# Side chains at an antibody interface with a Natrinema heavy-metal-associated domain

Target, a heavy-metal-associated domain-containing protein from Natrinema: MDEYTIEVPAMTCEGCEIVITGAVSVLSGVGKVDADAANGRVTIYGDPSAEPRVREAIEKAGYDVLE

Starting antibody Fv: VH: EVQLVESGGGLVQPGGSLRLSCAASGFTFSDYRMNWVRQAPGKGLEWVGEIKKTAHGDFTHYAESVKGRFTISRDDSKNSLYLQMNSLKTEDTAVYYCARSEHPYYDGDNYRADDAPWGQGTTVTVSS VL: DIVMTQTPLSLSVTPGQPASISCKSSQSLYVGGGLNMLNWVLQKPGQSPQRLIYEVSKRDSGVPDRFSGSGSGTDFTLKISRVEAEDVGVYYCMQISNGRTFGQGTKLEIK

Modelled complex:
Amino acid sequence: MDEYTIEVPAMTCEGCEIVITGAVSVLSGVGKVDADAANGRVTIYGDPSAEPRVREAIEKAGYDVLE
Amino acid sequence: EVQLVESGGGLVQPGGSLRLSCAASGFTFSDYRMNWVRQAPGKGLEWVGEIKKTAHGDFTHYAESVKGRFTISRDDSKNSLYLQMNSLKTEDTAVYYCARSEHPYYDGDNYRADDAPWGQGTTVTVSS
Amino acid sequence: DIVMTQTPLSLSVTPGQPASISCKSSQSLYVGGGLNMLNWVLQKPGQSPQRLIYEVSKRDSGVPDRFSGSGSGTDFTLKISRVEAEDVGVYYCMQISNGRTFGQGTKLEIK
């Protein structure tokens, strides 16, 4: 299973990790999600083809993602 | 079964030091943030601090009342959480609990938070 | 830092009657996605604290449906539709939006 990381600087608290994990984990092609508010990054284990949908889900949850 | 067992409490004089331990079992310890919470005799619950998981850098966060005097650490190889308490004051007298944070999980259809268990507590008495 | 304020601090309730506990936070507990990071914790006499309700309204396993939580933002409520003897203890609201803070606790007793 591949992994990729998305920078999410507005994710700064435990509640933020929970929101983002929930929004991303239900997406097709996503396996494990590791949201890290201490470092402002989300690591996704799954099919890299899902990344555009993952980025969209994080933004729709209210968190800007970096390119 | 998830279990958290605190130990290391006792009687200590003001200005002294004490180290508390919390032994964890029944879950993947390294996947969780861990917390210390205390309760002074006859009083409510007070959060002491947290430590994030090792994969995120073991960052800690403390209540203002203990900042600079208390240090939280973890040893994932021993499934153990620690609280080093220095410069103890009579106001630190309390039962100390370790508590596991919530962790979201996927049950195939819905995202949920698992249980957030607490230990039984260990008593610290700071008295002359 | 987020301050949690509970009212009342003490309740004496006749068995079978309803009870209601209010919890107010000094800052919004909303974190996005419709989620507010507010839990309720119960400490029964002589026992360790235990989570009762998470994410405002979700009951933990084994918690009877006579317990219900509601609210959003800064105002939250725990209700017990019919109080039973086993419900005695101290109820705390706790925020987990940024760090953790507890309300002062509400002691529930049977009249």

Numbering is sequential along each chain. Antibody residues carry the prefix VH or VL, and unprefixed residues belong to the target.

The site centres on a helix running from acidic Glu14 and Glu17 to a largely nonpolar face of Ile18, Val19, Gly22 and Val26. Around it lie Cys13, Ala61, Tyr63, a strand bearing Lys32, Asp34 and Asp36, and a loop with Ala38 and Asn39.

All structures and outcomes here are computed predictions, not laboratory measurements. Each mutant is built from and compared with the reference, the best design so far, which is initially the starting Fv.

## The central helix and the neighbouring strand

How does VL Met37Ser, in CDR-L1, compare with the reference?

Result: It is inferior by the score. VL Met37 rests against Gly15 and Ile18, and with serine the complex cannot be modelled confidently. Serine is probably too short and polar to cover this patch of helix.

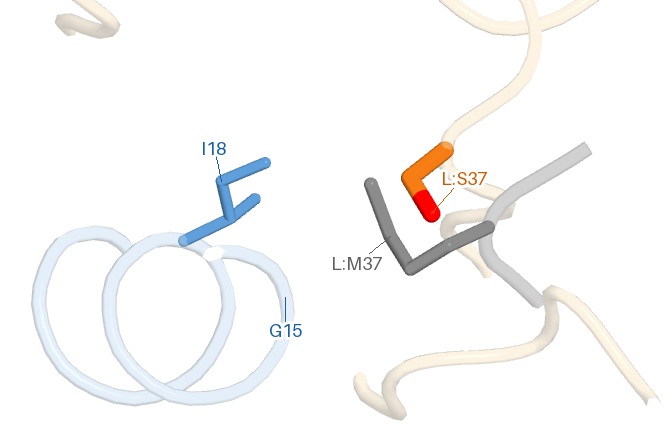
VL Met37Ser is shown by Gly15 and Ile18, with the old side chain gray, the new one orange and target residues blue. These views use one predicted model apiece and draw its polar contacts as dashes; the discussion ignores those that don't recur across predictions.

What does VH His56Ser do in CDR-H2?

Result: The score marks it as inferior. The histidine lies against Asp34 and Asp36, hydrogen-bonds to Asp34 and has a backbone hydrogen bond with Asn39. The mutant has no reliable placement, suggesting that a small hydroxyl cannot replace a ring that both packs and bonds.

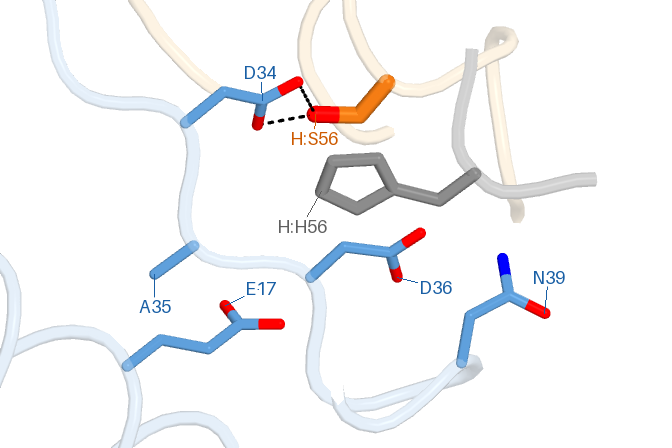
VH His56Ser appears with Asp34, Asp36 and Asn39.

How does VH Glu50Phe, also in CDR-H2, fare?

Result: This mutant is inferior by the score. VH Glu50 sits near the like charge of Glu14, yet replacing it leaves the binding geometry uncertain. A bulky aromatic ring may cost more in this charged spot than it saves in repulsion.

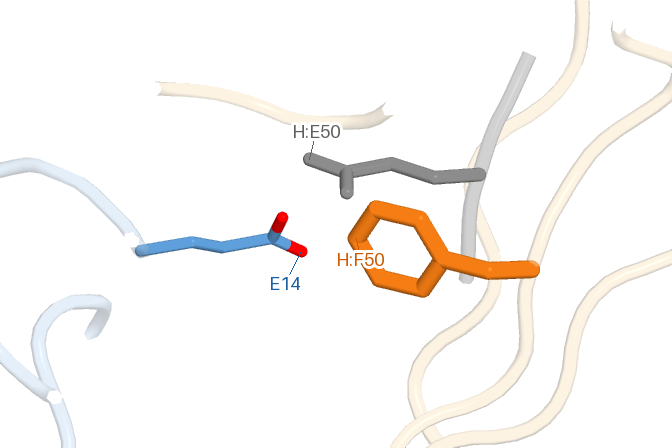
VH Glu50Phe is drawn beside Glu14.

What follows from pairing VH Phe59Leu in CDR-H2 with VH Pro104Met in CDR-H3?

Result: By the score, the pair is inferior. The phenylalanine covers Ala38 and the proline meets Ile18 and Thr21, while the mutant yields no dependable complex. Losing a flat ring or loosening the loop could matter, but the swaps are not separated.

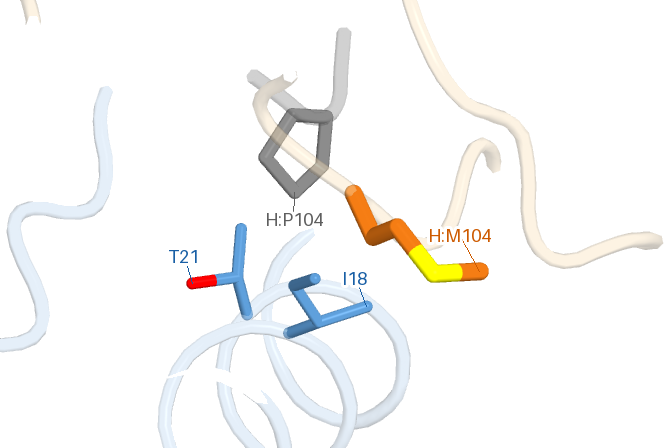
VH Pro104Met is overlaid on the reference pose near Ile18 and Thr21.

## CDR-H3 and the surrounding loops

Where does VH Tyr111Asp, in CDR-H3, rank?

Result: It is about level with the reference and is not kept. The tyrosine lies against Gly22, whereas aspartate finds no lasting partner, and VH Tyr106 loses its contact with Val26. The ring at VH 111 therefore seems dispensable.

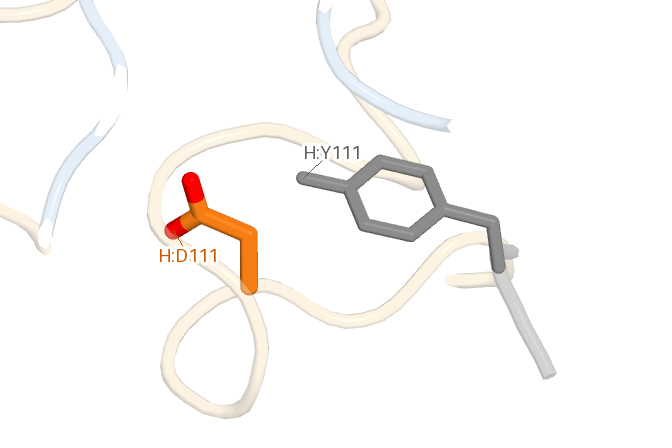
VH Tyr111Asp is shown with the old binder laid onto the new pose and no target residue near enough to draw.

What is the effect of VL Val31Trp in CDR-L1?

Result: The swap is inferior by the score. Valine fits against Gly15 and Val19 and has a backbone hydrogen bond with Tyr63. Tryptophan gives no trustworthy docking, plausibly because it is too large for such a close approach to the helix.

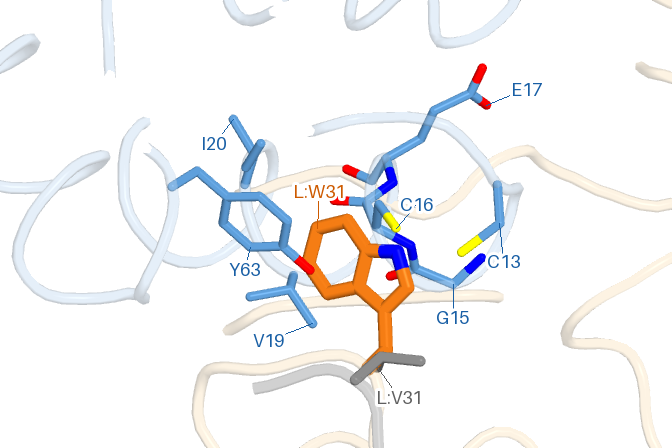
VL Val31Trp is overlaid on the reference pose near Gly15, Val19 and Tyr63.

How do VH Tyr111Phe and the CDR-L3 swap VL Ile96Leu perform together?

Result: The score is essentially unchanged, and the reference stays. VH 111 trades packing on Gly22 for a faint touch on Ile18, and VH Tyr106 again leaves Val26. VL 96, which grazes Glu14 and Gly15 as isoleucine, grazes only Glu14 as leucine. These conservative swaps appear to alter only marginal contacts.

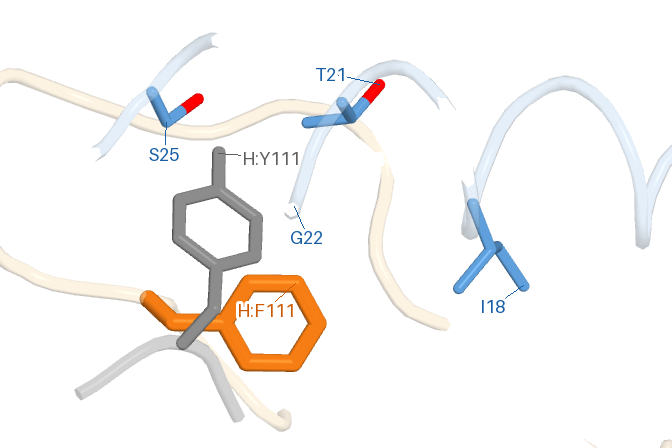
VH Tyr111Phe appears with Ile18, Thr21, Gly22 and Ser25.

What about VH Lys52Leu, in CDR-H2, with VH Tyr111His?

Result: Together they are inferior by the score. The original residues contact Ala38 and Gly22 respectively, and the mutant cannot be placed with confidence. Since other swaps at VH 111 are tolerated, the leucine is a suspect, though it is never tested alone.

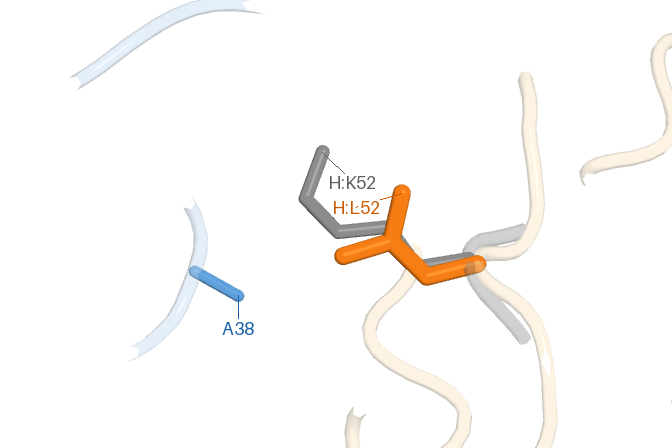
VH Lys52Leu is overlaid on the reference pose beside Ala38.

How does VL Leu35Met, in CDR-L1, compare?

Result: It is superior by the score and becomes the reference. Both side chains lean on Val19, and elsewhere VH Tyr106 gains a hydrogen bond to the Gly22 backbone. Flexible, unbranched methionine may let the helix settle more comfortably, although the local contacts alone do not explain the gain.

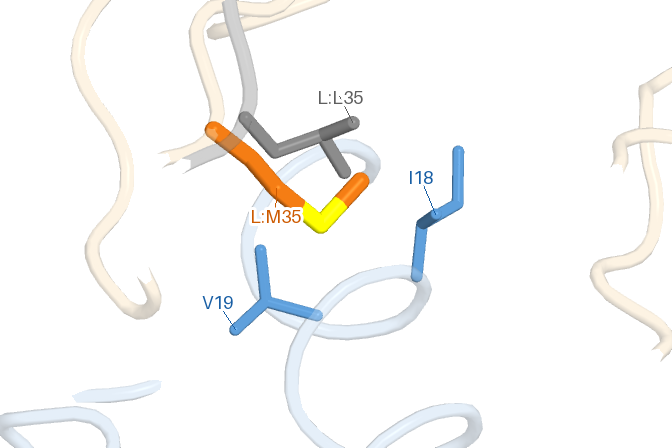
VL Leu35Met is drawn with Ile18 and Val19.

What happens with VH Ser101Asp in CDR-H3?

Result: The mutant scores as inferior. Serine only brushes Glu14, whereas aspartate sets a negative charge beside it. VH Arg33 gains a salt bridge to Glu14 and VL Met35 reaches Ile18, but VH Lys52 loses Ala38, VH Pro104 loses Thr21, and the VH Tyr106 hydrogen bond disappears. Repulsion probably shifts the interface.

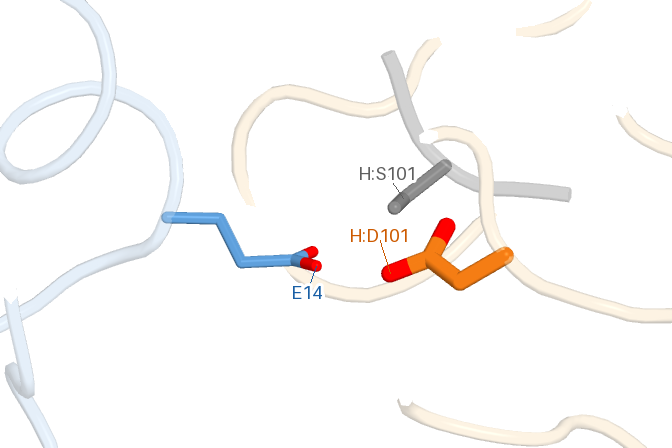
VH Ser101Asp is shown next to Glu14.

## The flanks of the helix

What does VL Gly33Leu do in CDR-L1?

Result: By the score it is superior, and it is carried forward. Glycine scarcely reaches Val19 and Ala61, while leucine packs against both. Covering this nonpolar patch apparently outweighs the loss of the hydrogen bond from VH Tyr106 to Gly22.

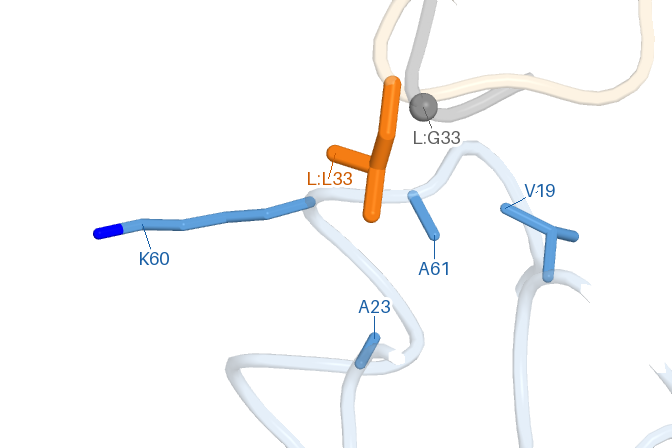
VL Gly33Leu appears among Val19, Ala23, Lys60 and Ala61.

Where does VH His56Val with VH Tyr111Leu rank?

Result: It is far inferior by the score. In the reference, the histidine engages Asp34, Asp36 and Asn39, and the tyrosine now rests on Ile18. No convincing complex emerges for the mutant. Valine cannot hydrogen-bond through its side chain, and the VH His56Ser result also points to this position, but the leucine may contribute.

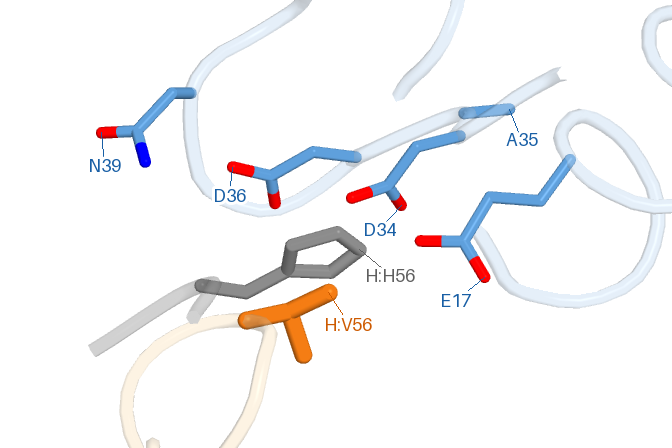
VH His56Val is drawn with Asp34, Asp36 and Asn39.

How does VH Tyr111Arg fare?

Result: Superior by the score, it becomes the reference. Arginine gives up the Ile18 contact and has no stable target partner, but VH Pro104 now meets Gly22 and VH Tyr106 regains its hydrogen bond there. The benefit may be indirect, through the seating of CDR-H3 or long-range attraction to an acidic target.

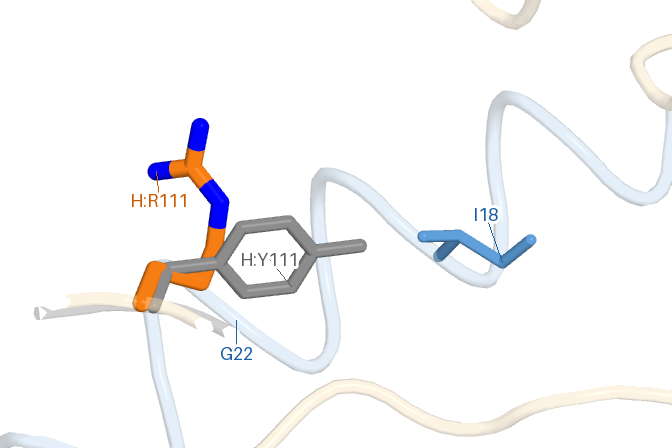
VH Tyr111Arg is shown with Ile18 and Gly22.

## The rim of the site

What comes of VH Lys52Thr together with VL Ser97His in CDR-L3?

Result: The pair is superior by the score, and both swaps are kept. Threonine touches Ala38 more lightly than lysine does. Histidine preserves the main-chain hydrogen bonds to Glu14 and Gly15 and adds packing against Cys13. That added surface is a plausible cause, but neither swap can be credited alone.

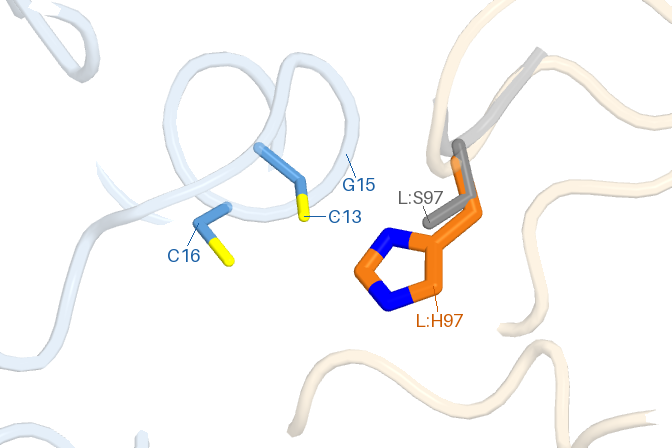
VL Ser97His appears beside Cys13, Gly15 and Cys16.

What is the effect of VL Leu33Phe in CDR-L1?

Result: The score places it as inferior. Phenylalanine retains Val19 and Ala61 and also reaches Ala23 and Lys60, so lost contacts are not the explanation. With leucine ahead of both glycine and phenylalanine, the patch seems to suit a medium-sized side chain.

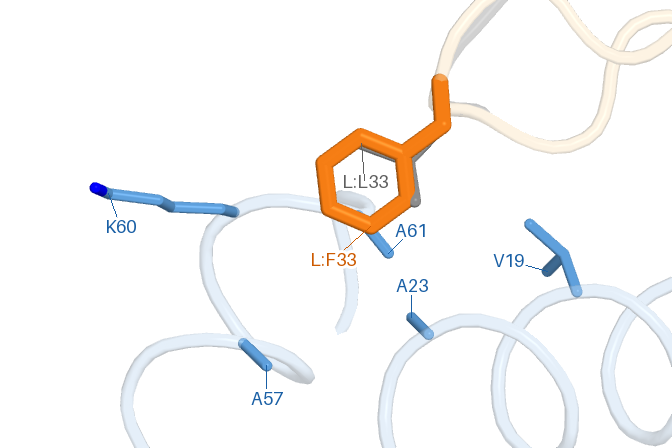
VL Leu33Phe is drawn among Val19, Ala23, Lys60 and Ala61.

How do the CDR-L3 swaps VL Ile96Met and VL Asn98Tyr perform together?

Result: They are inferior by the score. VL 96 still skims Glu14, Gly15 and Ile18, and VL 98 still lies against Cys13. The contacts do not reveal why the mutant falls behind, or which swap is responsible.

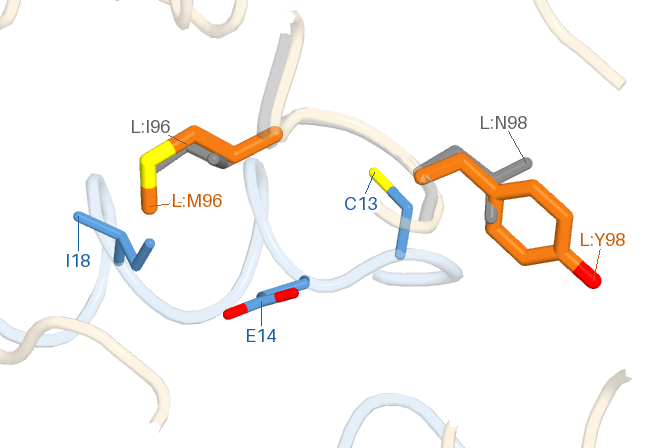
VL Ile96Met and VL Asn98Tyr are shown with Cys13, Glu14 and Ile18.

What happens with VH Asp31Tyr in CDR-H1?

Result: It roughly ties with the reference and is not adopted. A salt bridge to Lys32 gives way to a glancing contact, which suggests that this charge pair contributes little.

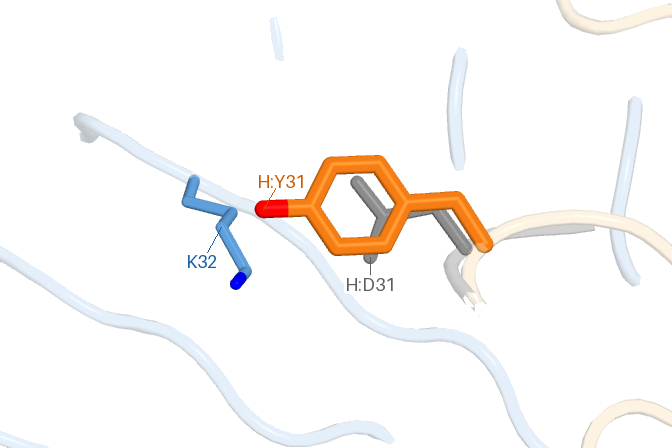
VH Asp31Tyr appears next to Lys32.

## The whole interface

The best design carries VH Lys52Thr, VH Tyr111Arg, VL Gly33Leu, VL Leu35Met and VL Ser97His. It is far superior to the start by the score, and its interface is predicted with confidence.

Its sequences: VH: EVQLVESGGGLVQPGGSLRLSCAASGFTFSDYRMNWVRQAPGKGLEWVGEITKTAHGDFTHYAESVKGRFTISRDDSKNSLYLQMNSLKTEDTAVYYCARSEHPYYDGDNRRADDAPWGQGTTVTVSS VL: DIVMTQTPLSLSVTPGQPASISCKSSQSLYVGLGMNMLNWVLQKPGQSPQRLIYEVSKRDSGVPDRFSGSGSGTDFTLKISRVEAEDVGVYYCMQIHNGRTFGQGTKLEIK

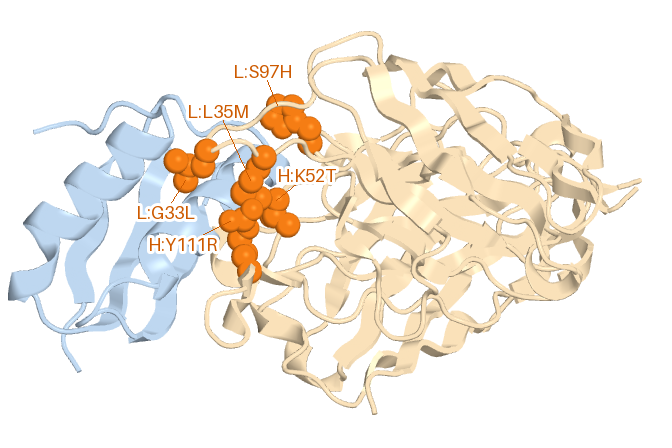
The final complex shows the target in pale blue and the binder in pale orange, with side chains that differ from the start as orange spheres.

Along the helix, the predictions favor nonpolar side chains of moderate size: VL Val31, VL Leu33 and VL Met35 around Val19, and VL Met37 and VH Pro104 on Ile18. VH Tyr106 extends this cover to Val26 and hydrogen-bonds to the Gly22 backbone. VH 111 needs no direct contact, and arginine is the preferred residue among those tried.

Around the acidic residues, the favored design offers positive charges and hydrogen bonds. VH Arg33 pairs with Glu14 and Glu17, VL Arg100 with Glu14, and VH Lys53 with Asp34, while VH His56 spans Asp34 and Asp36. VL His97 holds the start of the helix through its backbone and joins VL Asn98 against Cys13.

The predictions disfavor shrinking VL Met37 or VH His56 to serine, adding an acid at VH 101 beside Glu14, and placing large aromatic rings at VL 31, VL 33 or VH 50. They favor a side chain that fits its patch over one that simply touches more of the target.